The target was a HigA-family addiction module antidote protein from Pseudomonadota: MPKTSRSSTITEPGSASAGFGPAIHPGEILREDYLVPLRLTPYALAKRLRVPRTRIERLAAGRTSVTADTALRLARFFGTTPQFWMNMQASHDLAVAAAATKEELEAIRALEQAA

The starting design was an 88-residue minibinder: MAEWERKLKEAIDYADKQEPKILAGALKGDAEDVLEEAAELGKEAISAIKNSDISEEEKEKAIREVWRTVLRVASHLGLEGLVPKLLQ

Backbone model:
Amino acid sequence: MPKTSRSSTITEPGSASAGFGPAIHPGEILREDYLVPLRLTPYALAKRLRVPRTRIERLAAGRTSVTADTALRLARFFGTTPQFWMNMQASHDLAVAAAATKEELEAIRALEQAA
Amino acid sequence: MAEWERKLKEAIDYADKQEPKILAGALKGDAEDVLEEAAELGKEAISAIKNSDISEEEKEKAIREVWRTVLRVASHLGLEGLVPKLLQ
Repeated sequence: MPKTSRSSTITEPGSASAGFGPAIHPGEILREDYLVPLRLTPYALAKRLRVPRTRIERLAAGRTSVTADTALRLARFFGTTPQFWMNMQASHDLAVAAAATKEELEAIRALEQAA
Repeated sequence: MAEWERKLKEAIDYADKQEPKILAGALKGDAEDVLEEAAELGKEAISAIKNSDISEEEKEKAIREVWRTVLRVASHLGLEGLVPKLLQ
């Protein structure tokens, strides 16, 4: 897919694939790709991270965002960077917001078109 | 093993192989090249899943697993914004 010969004379500005893909909450990554395979409950993880149980339960259920504090603790425990978790949170939030505000965003003229 | 399972495993295995290299700063080649390869494997898996005879619910779950896999690679690299374009 990475052809550099884009036909930019036809300015369909990103609208052909405007979606951000499915909104994947970082809690789904935590639950499905870490907790389940390691047979860790949210309660057990909360104990290891030294945080209240409900913080991890809500995160793993996708009901709350990863905060910077939680990202730092997850990174320490799982051996990732904290940015790994924060990047996934940003990606999720963009997917949700883009779906919710599509018409309003399309009404904003790009700077190059606002002249 | 069904075709879609092999393709999904290939994508996951590639991501699993790259993750420790990324974390150790030992990645060979350009970060964008690594993500593009993960995404290409992901697209092949998605195609195989869509062509399979498993239920729509199982297809959705498998496709989400592909997206999670590619997103993990991208999130390690700070390139998560490229994932939607690369998987479509």

The site on the target comprised a loop from G19 to I24, a helical stretch where the acidic E28, E32 and D33 surrounded I29, and a patch formed by T80, F84, N87, M88 and S91. The binder's third helix met all these regions, its fourth helix reached the loop and the patch, and its first helix touched T80. All structures, and the effect of every swap on binding, were computed rather than measured. Each trial made one swap in the incumbent, the best binder so far.

With Q88R, the binder was predicted to hold the target about as firmly as before. Its terminal glutamine had only grazed the target's G19 and G21, and the arginine found no lasting partner, so there was apparently little to gain or lose. The starting design remained the incumbent.

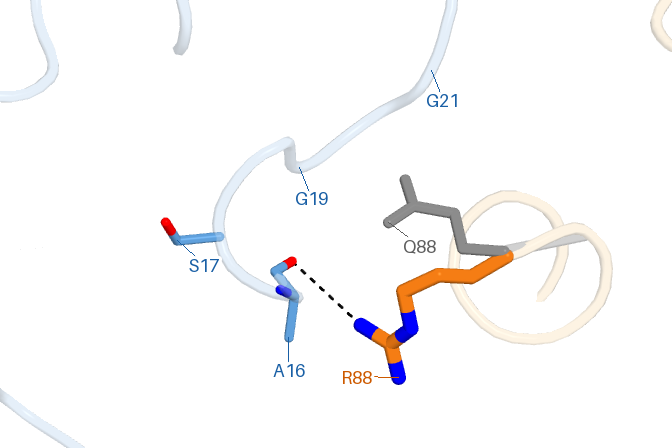
Q88R beside target A16, S17, G19 and G21, with the old side chain gray, the new one orange and target residues blue. In every panel, a dashed line is a polar contact in that particular model; some don't hold up in repeat predictions, and the text doesn't count them.

The R68K form was predicted to grip less tightly. From the third helix, arginine had lain across the target's I24 and I29 and formed salt bridges with E28 and D33. Lysine paired with E28 and E32 but lost D33, suggesting that its compact amine could not span the acids as the broad guanidinium group did.

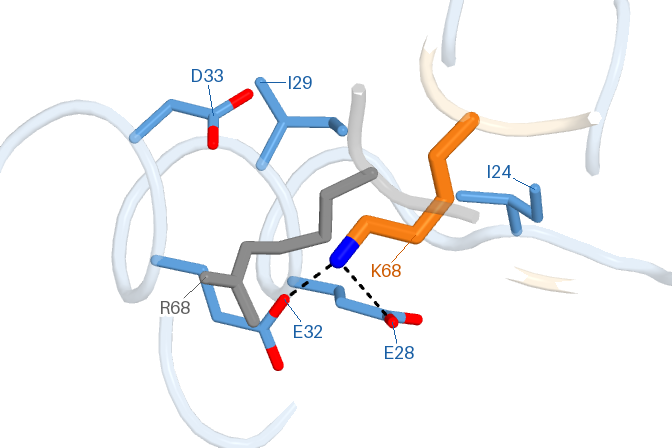
R68K among target I24, E28, I29, E32 and D33.

The next swap was R72M, and the computed outcome was an improvement. This third-helix position gave up a salt bridge to the target's D33 while staying in contact with I29, D33 and F84. A flexible, uncharged chain probably suited the hydrophobic I29 and F84 better than a charged group that was costly to remove from water. M72 was carried forward.

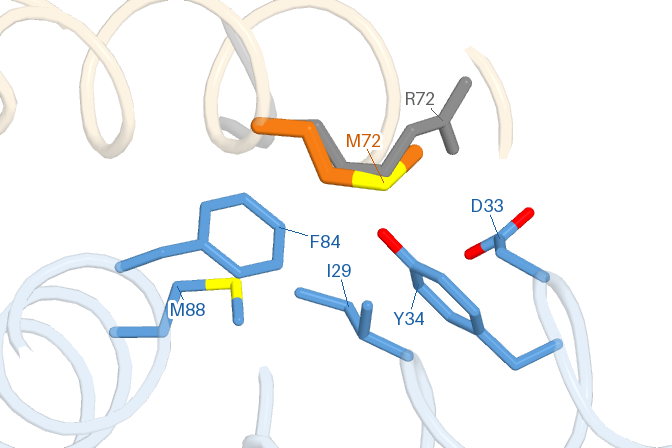
R72M with target I29, D33, Y34, F84 and M88.

Variant E80Q was modelled as an improved binder. On the fourth helix, glutamate had simply rested against the target's N87, whereas glutamine also hydrogen-bonded to it. An amide can donate a hydrogen bond as well as accept one, which plausibly explained its advantage over the carboxylate. Q80 joined M72 in the incumbent.

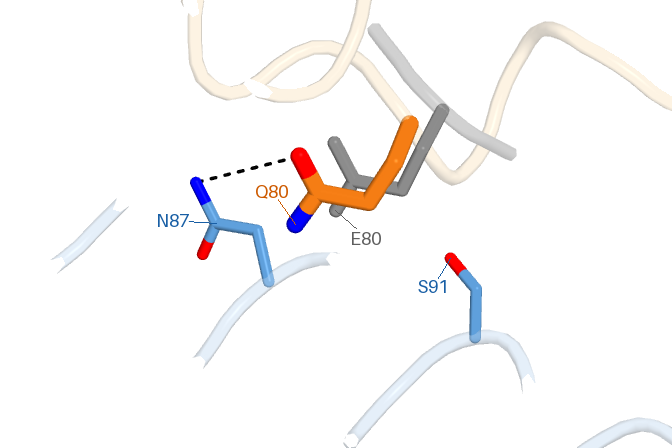
E80Q beside target N87 and S91.

With R68F, the predicted hold was far weaker. The ring kept most of arginine's neighbours and reached the target's R6, but the salt bridges to E28 and D33 vanished. Nonpolar contact seemed a poor substitute for charge pairing on this acidic surface.

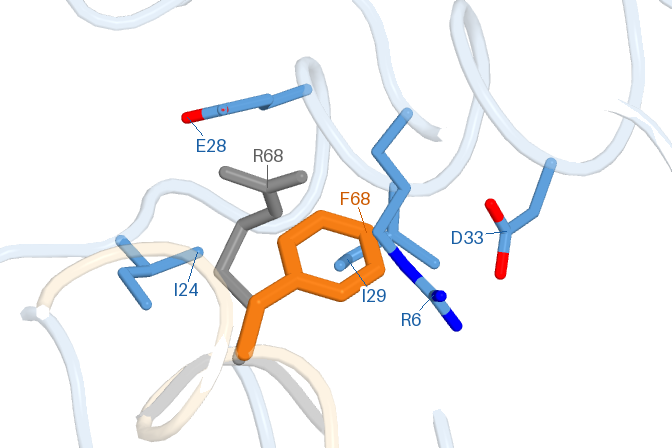
R68F with target R6, I24, E28, I29 and D33, the old binder overlaid on the new pose.

The E65K form was expected to grip more tightly. Glutamate at this third-helix position had made no stable contact, while lysine formed a salt bridge with the target's D33. The binder's Q80 also gained contact with target S91. Reversing the charge probably helped by replacing an acid near an acidic surface with a partner for it. The incumbent now carried K65, M72 and Q80.

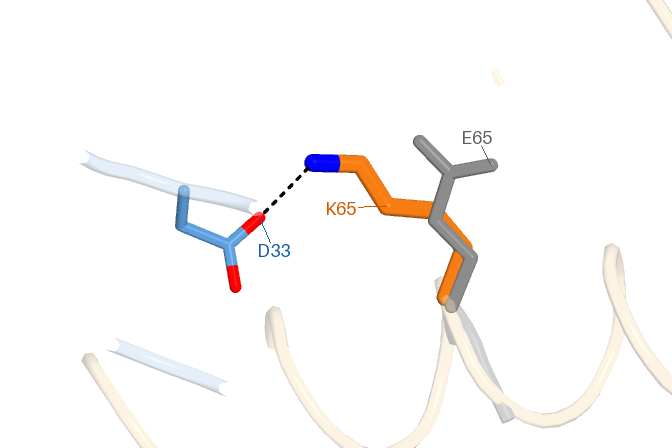
E65K beside target D33.

The swap M72F brought a steep decline in predicted binding. Phenylalanine added the target's Y34 and M88 to methionine's contacts, but the binder shifted: its K65 parted from target D33, its L23 from T80 and its L71 from M88. The rigid ring appeared to gain local contact at the expense of the wider fit.

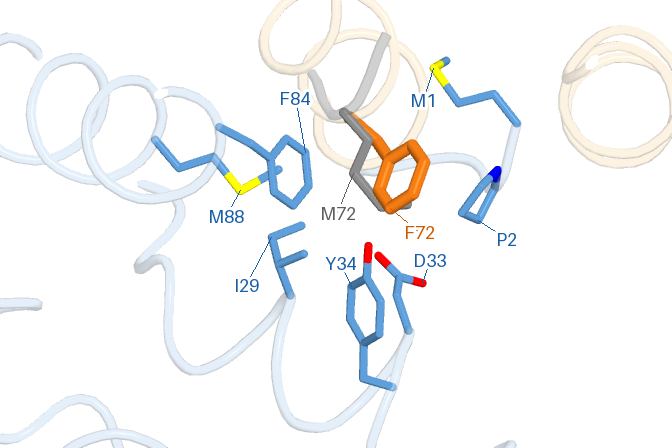
M72F with target M1, P2, I29, D33, Y34, F84 and M88.

Variant W67Y was computed to bind about as well as the incumbent. Tryptophan on the third helix had leaned on G21 and P22 of the target loop, and tyrosine leaned on P22 and I24. Either aromatic ring seemed able to cover this surface, and W67 stayed.

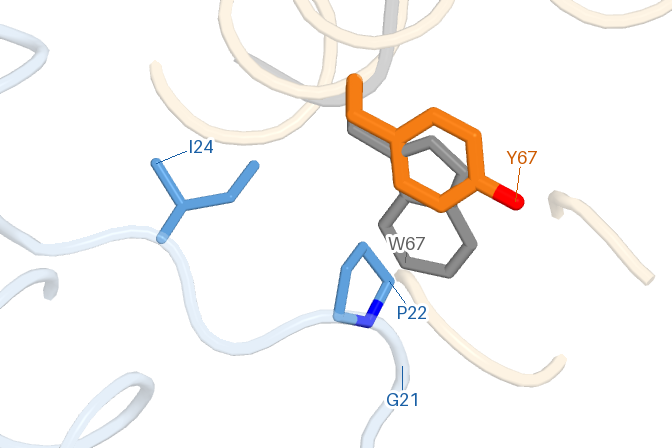
W67Y against target G21, P22 and I24.

With S75A, the binder was predicted to hold far less firmly. This third-helix residue still touched the target's F84, kept its backbone hydrogen bond to N87 and added M88, so local contacts did not explain the loss. Changes farther away may have mattered: the binder's L23 left target T80 and its K65 left D33, although its E19 gained a hydrogen bond to T81.

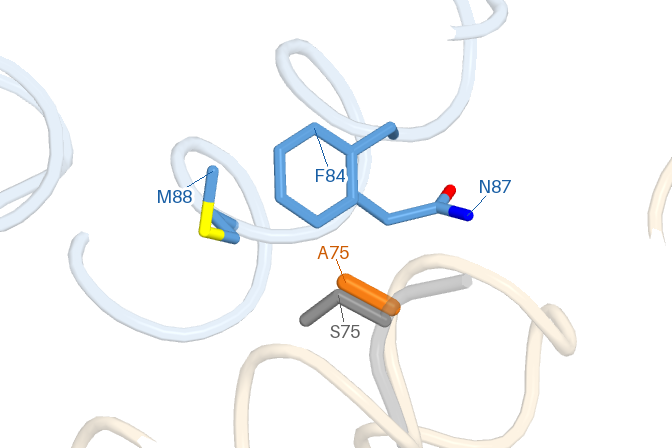
S75A with target F84, N87 and M88.

The Q80H form had a much looser modelled grip. Histidine still touched the target's N87 but lost the hydrogen bond and the contact with S91, and the binder's L23 and K65 again lost their partners. The ring probably could not place a polar atom where glutamine's flexible chain had put one.

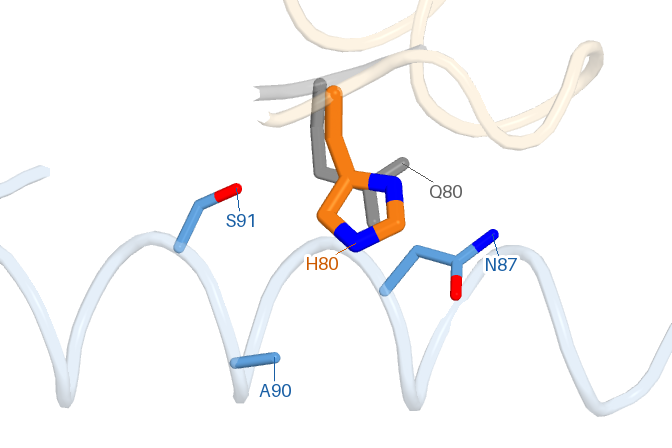
Q80H beside target N87, A90 and S91.

Another trial made the swap R68Y, and predicted binding declined. Tyrosine hydrogen-bonded to the target's D33, but arginine's salt bridges were gone, as was the one from binder K65. The hydroxyl may have made the loss milder than with phenylalanine, though the two were compared with different incumbents.

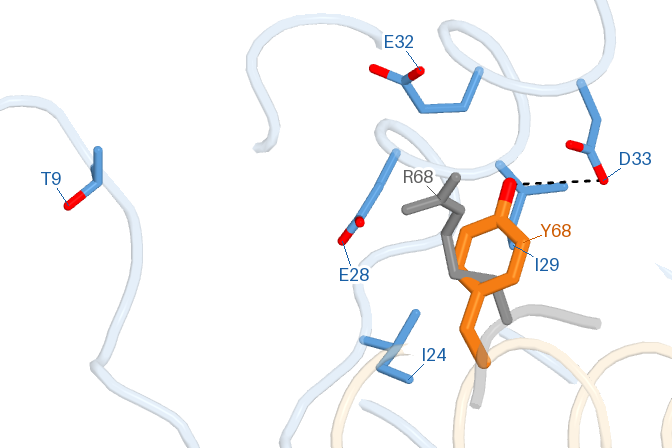
R68Y among target T9, I24, E28, I29, E32 and D33.

Variant L23M was modelled as a severely compromised binder. Leucine had linked the first helix to the target's T80, whereas methionine made no persistent contact, and binder P84 also lost target G19. The branched shape of leucine, beyond its hydrophobicity, may have steadied this edge of the interface.

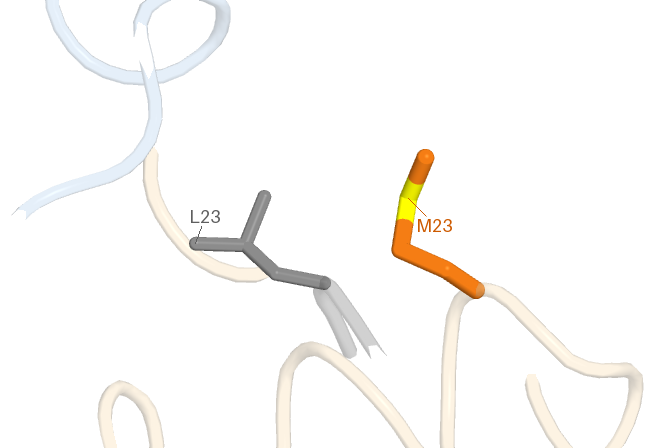
L23M, with the old binder overlaid on the new pose and no target residue near enough to draw.

With S75L, the expected hold was far weaker. Leucine touched the target's F84, N87 and M88, but the backbone hydrogen bond to N87 broke and the binder moved, losing contacts at its own L23, K65 and L71. There appeared to be too little room for the larger side chain.

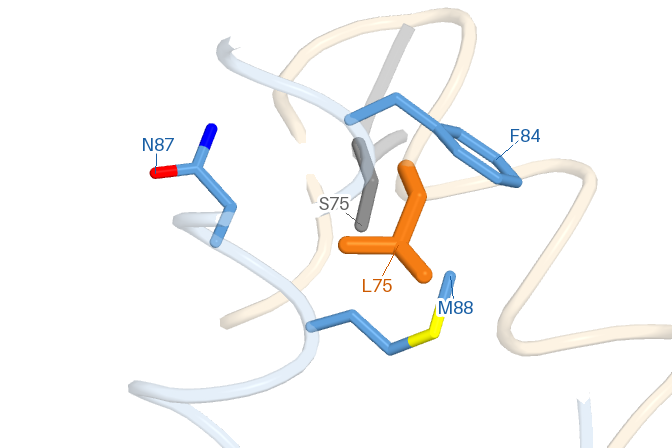
S75L with target F84, N87 and M88.

The S75N form was predicted to grip far less tightly. Asparagine, like leucine, displaced the binder and lost the backbone hydrogen bond to target N87, so polarity alone was not enough. Taken with alanine, these swaps suggested that both serine's small size and its hydroxyl mattered.

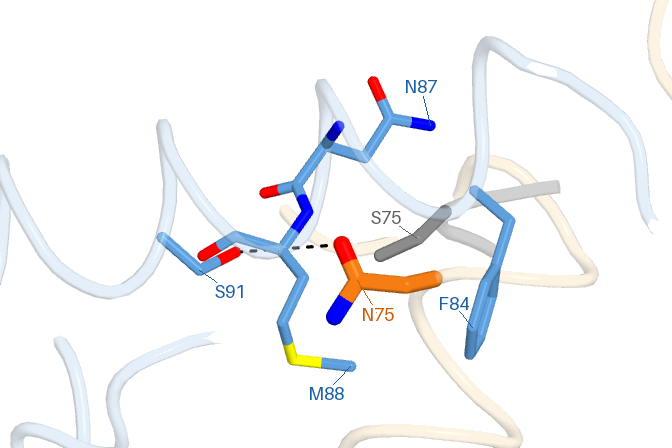
S75N with target F84, N87, M88 and S91.

The binder next received P84E, and the computed outcome was a large decline. Both residues at this fourth-helix position lay against the target's G19, F20 and G21, so the contacts offered no explanation. Proline may have fixed the local backbone shape, or a charge may have been unwelcome against this largely nonpolar loop.

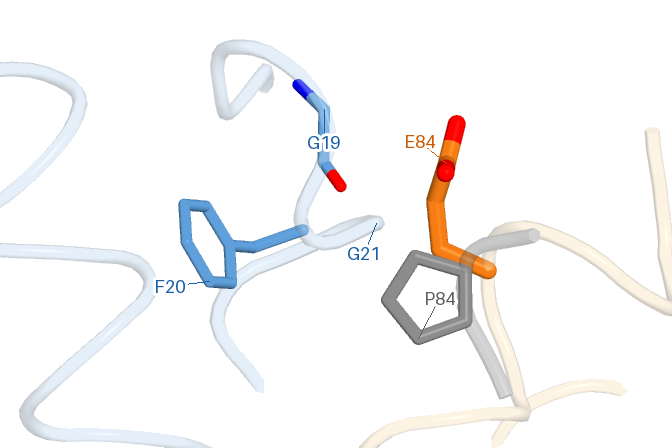
P84E against target G19, F20 and G21.

Variant M72V was predicted to be a much poorer binder. Valine kept the target's I29 and F84 but no longer reached D33, and the binder's L23 and K65 lost their contacts. Since both short, branched valine and bulky phenylalanine fared badly, the position seemed to need length and flexibility together.

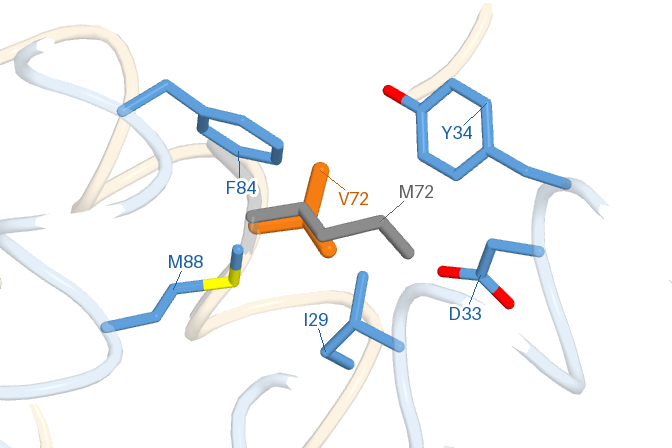
M72V with target I29, D33, Y34, F84 and M88.

With L71P, the binder was expected to hold far less firmly. Leucine had nestled against the target's I24 and M88, but the proline variant could not be placed reliably on the target. Proline lacks the backbone amide hydrogen that helices rely on, so it probably disrupted the third helix as well as removing a hydrophobic contact.

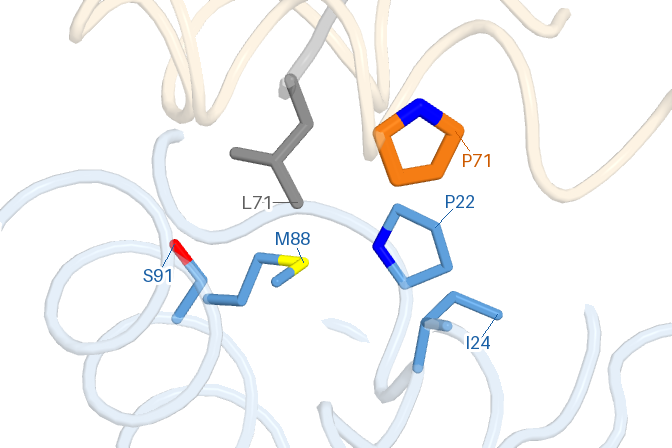
L71P with target P22, I24, M88 and S91.

The best design overall combined E65K, R72M and E80Q. Its interface was modelled with confidence, and its predicted binding was far better than that of the start.

Its sequence was: MAEWERKLKEAIDYADKQEPKILAGALKGDAEDVLEEAAELGKEAISAIKNSDISEEEKEKAIRKVWRTVLMVASHLGLQGLVPKLLQ

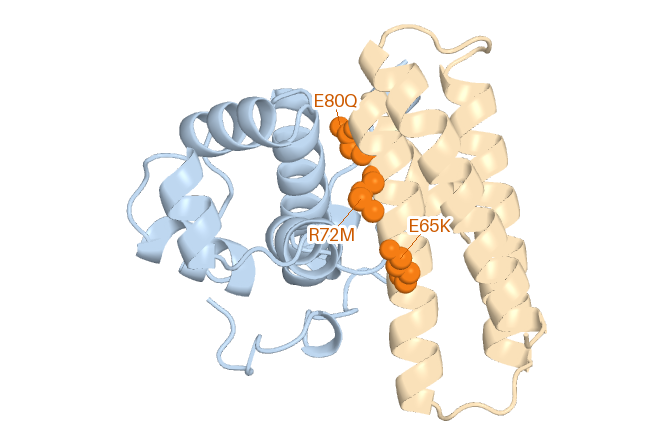
The final complex, with the target pale blue, the binder pale orange and the side chains changed by E65K, R72M and E80Q as orange spheres.

The predictions favored a binder whose third helix answered both the charged and the hydrophobic parts of this target. Facing the target's acids, they favored arginine at binder position 68, bridging E28 and D33, and lysine at 65, paired with D33. Positive charge was not preferred everywhere: at 72, flexible, neutral methionine did best against target I29 and F84. Near target N87, the preference was for a small serine at 75 and a hydrogen-bonding glutamine at 80.

Around these positions, the favored binder kept L71 against target I24 and M88, L23 against T80, and P84 against the G19 to G21 loop, although each was compared with only one alternative. Its position 67 accepted tryptophan or tyrosine, and 88 accepted glutamine or arginine. Its R64 and H76 also met the target but were never varied. The predictions argued against lysine or aromatic rings at binder position 68, a ring or a short branched chain at 72, alanine or larger residues at 75, histidine or glutamate at 80, and proline at 71. Extra local contact was a poor bargain whenever it unseated the rest of the interface.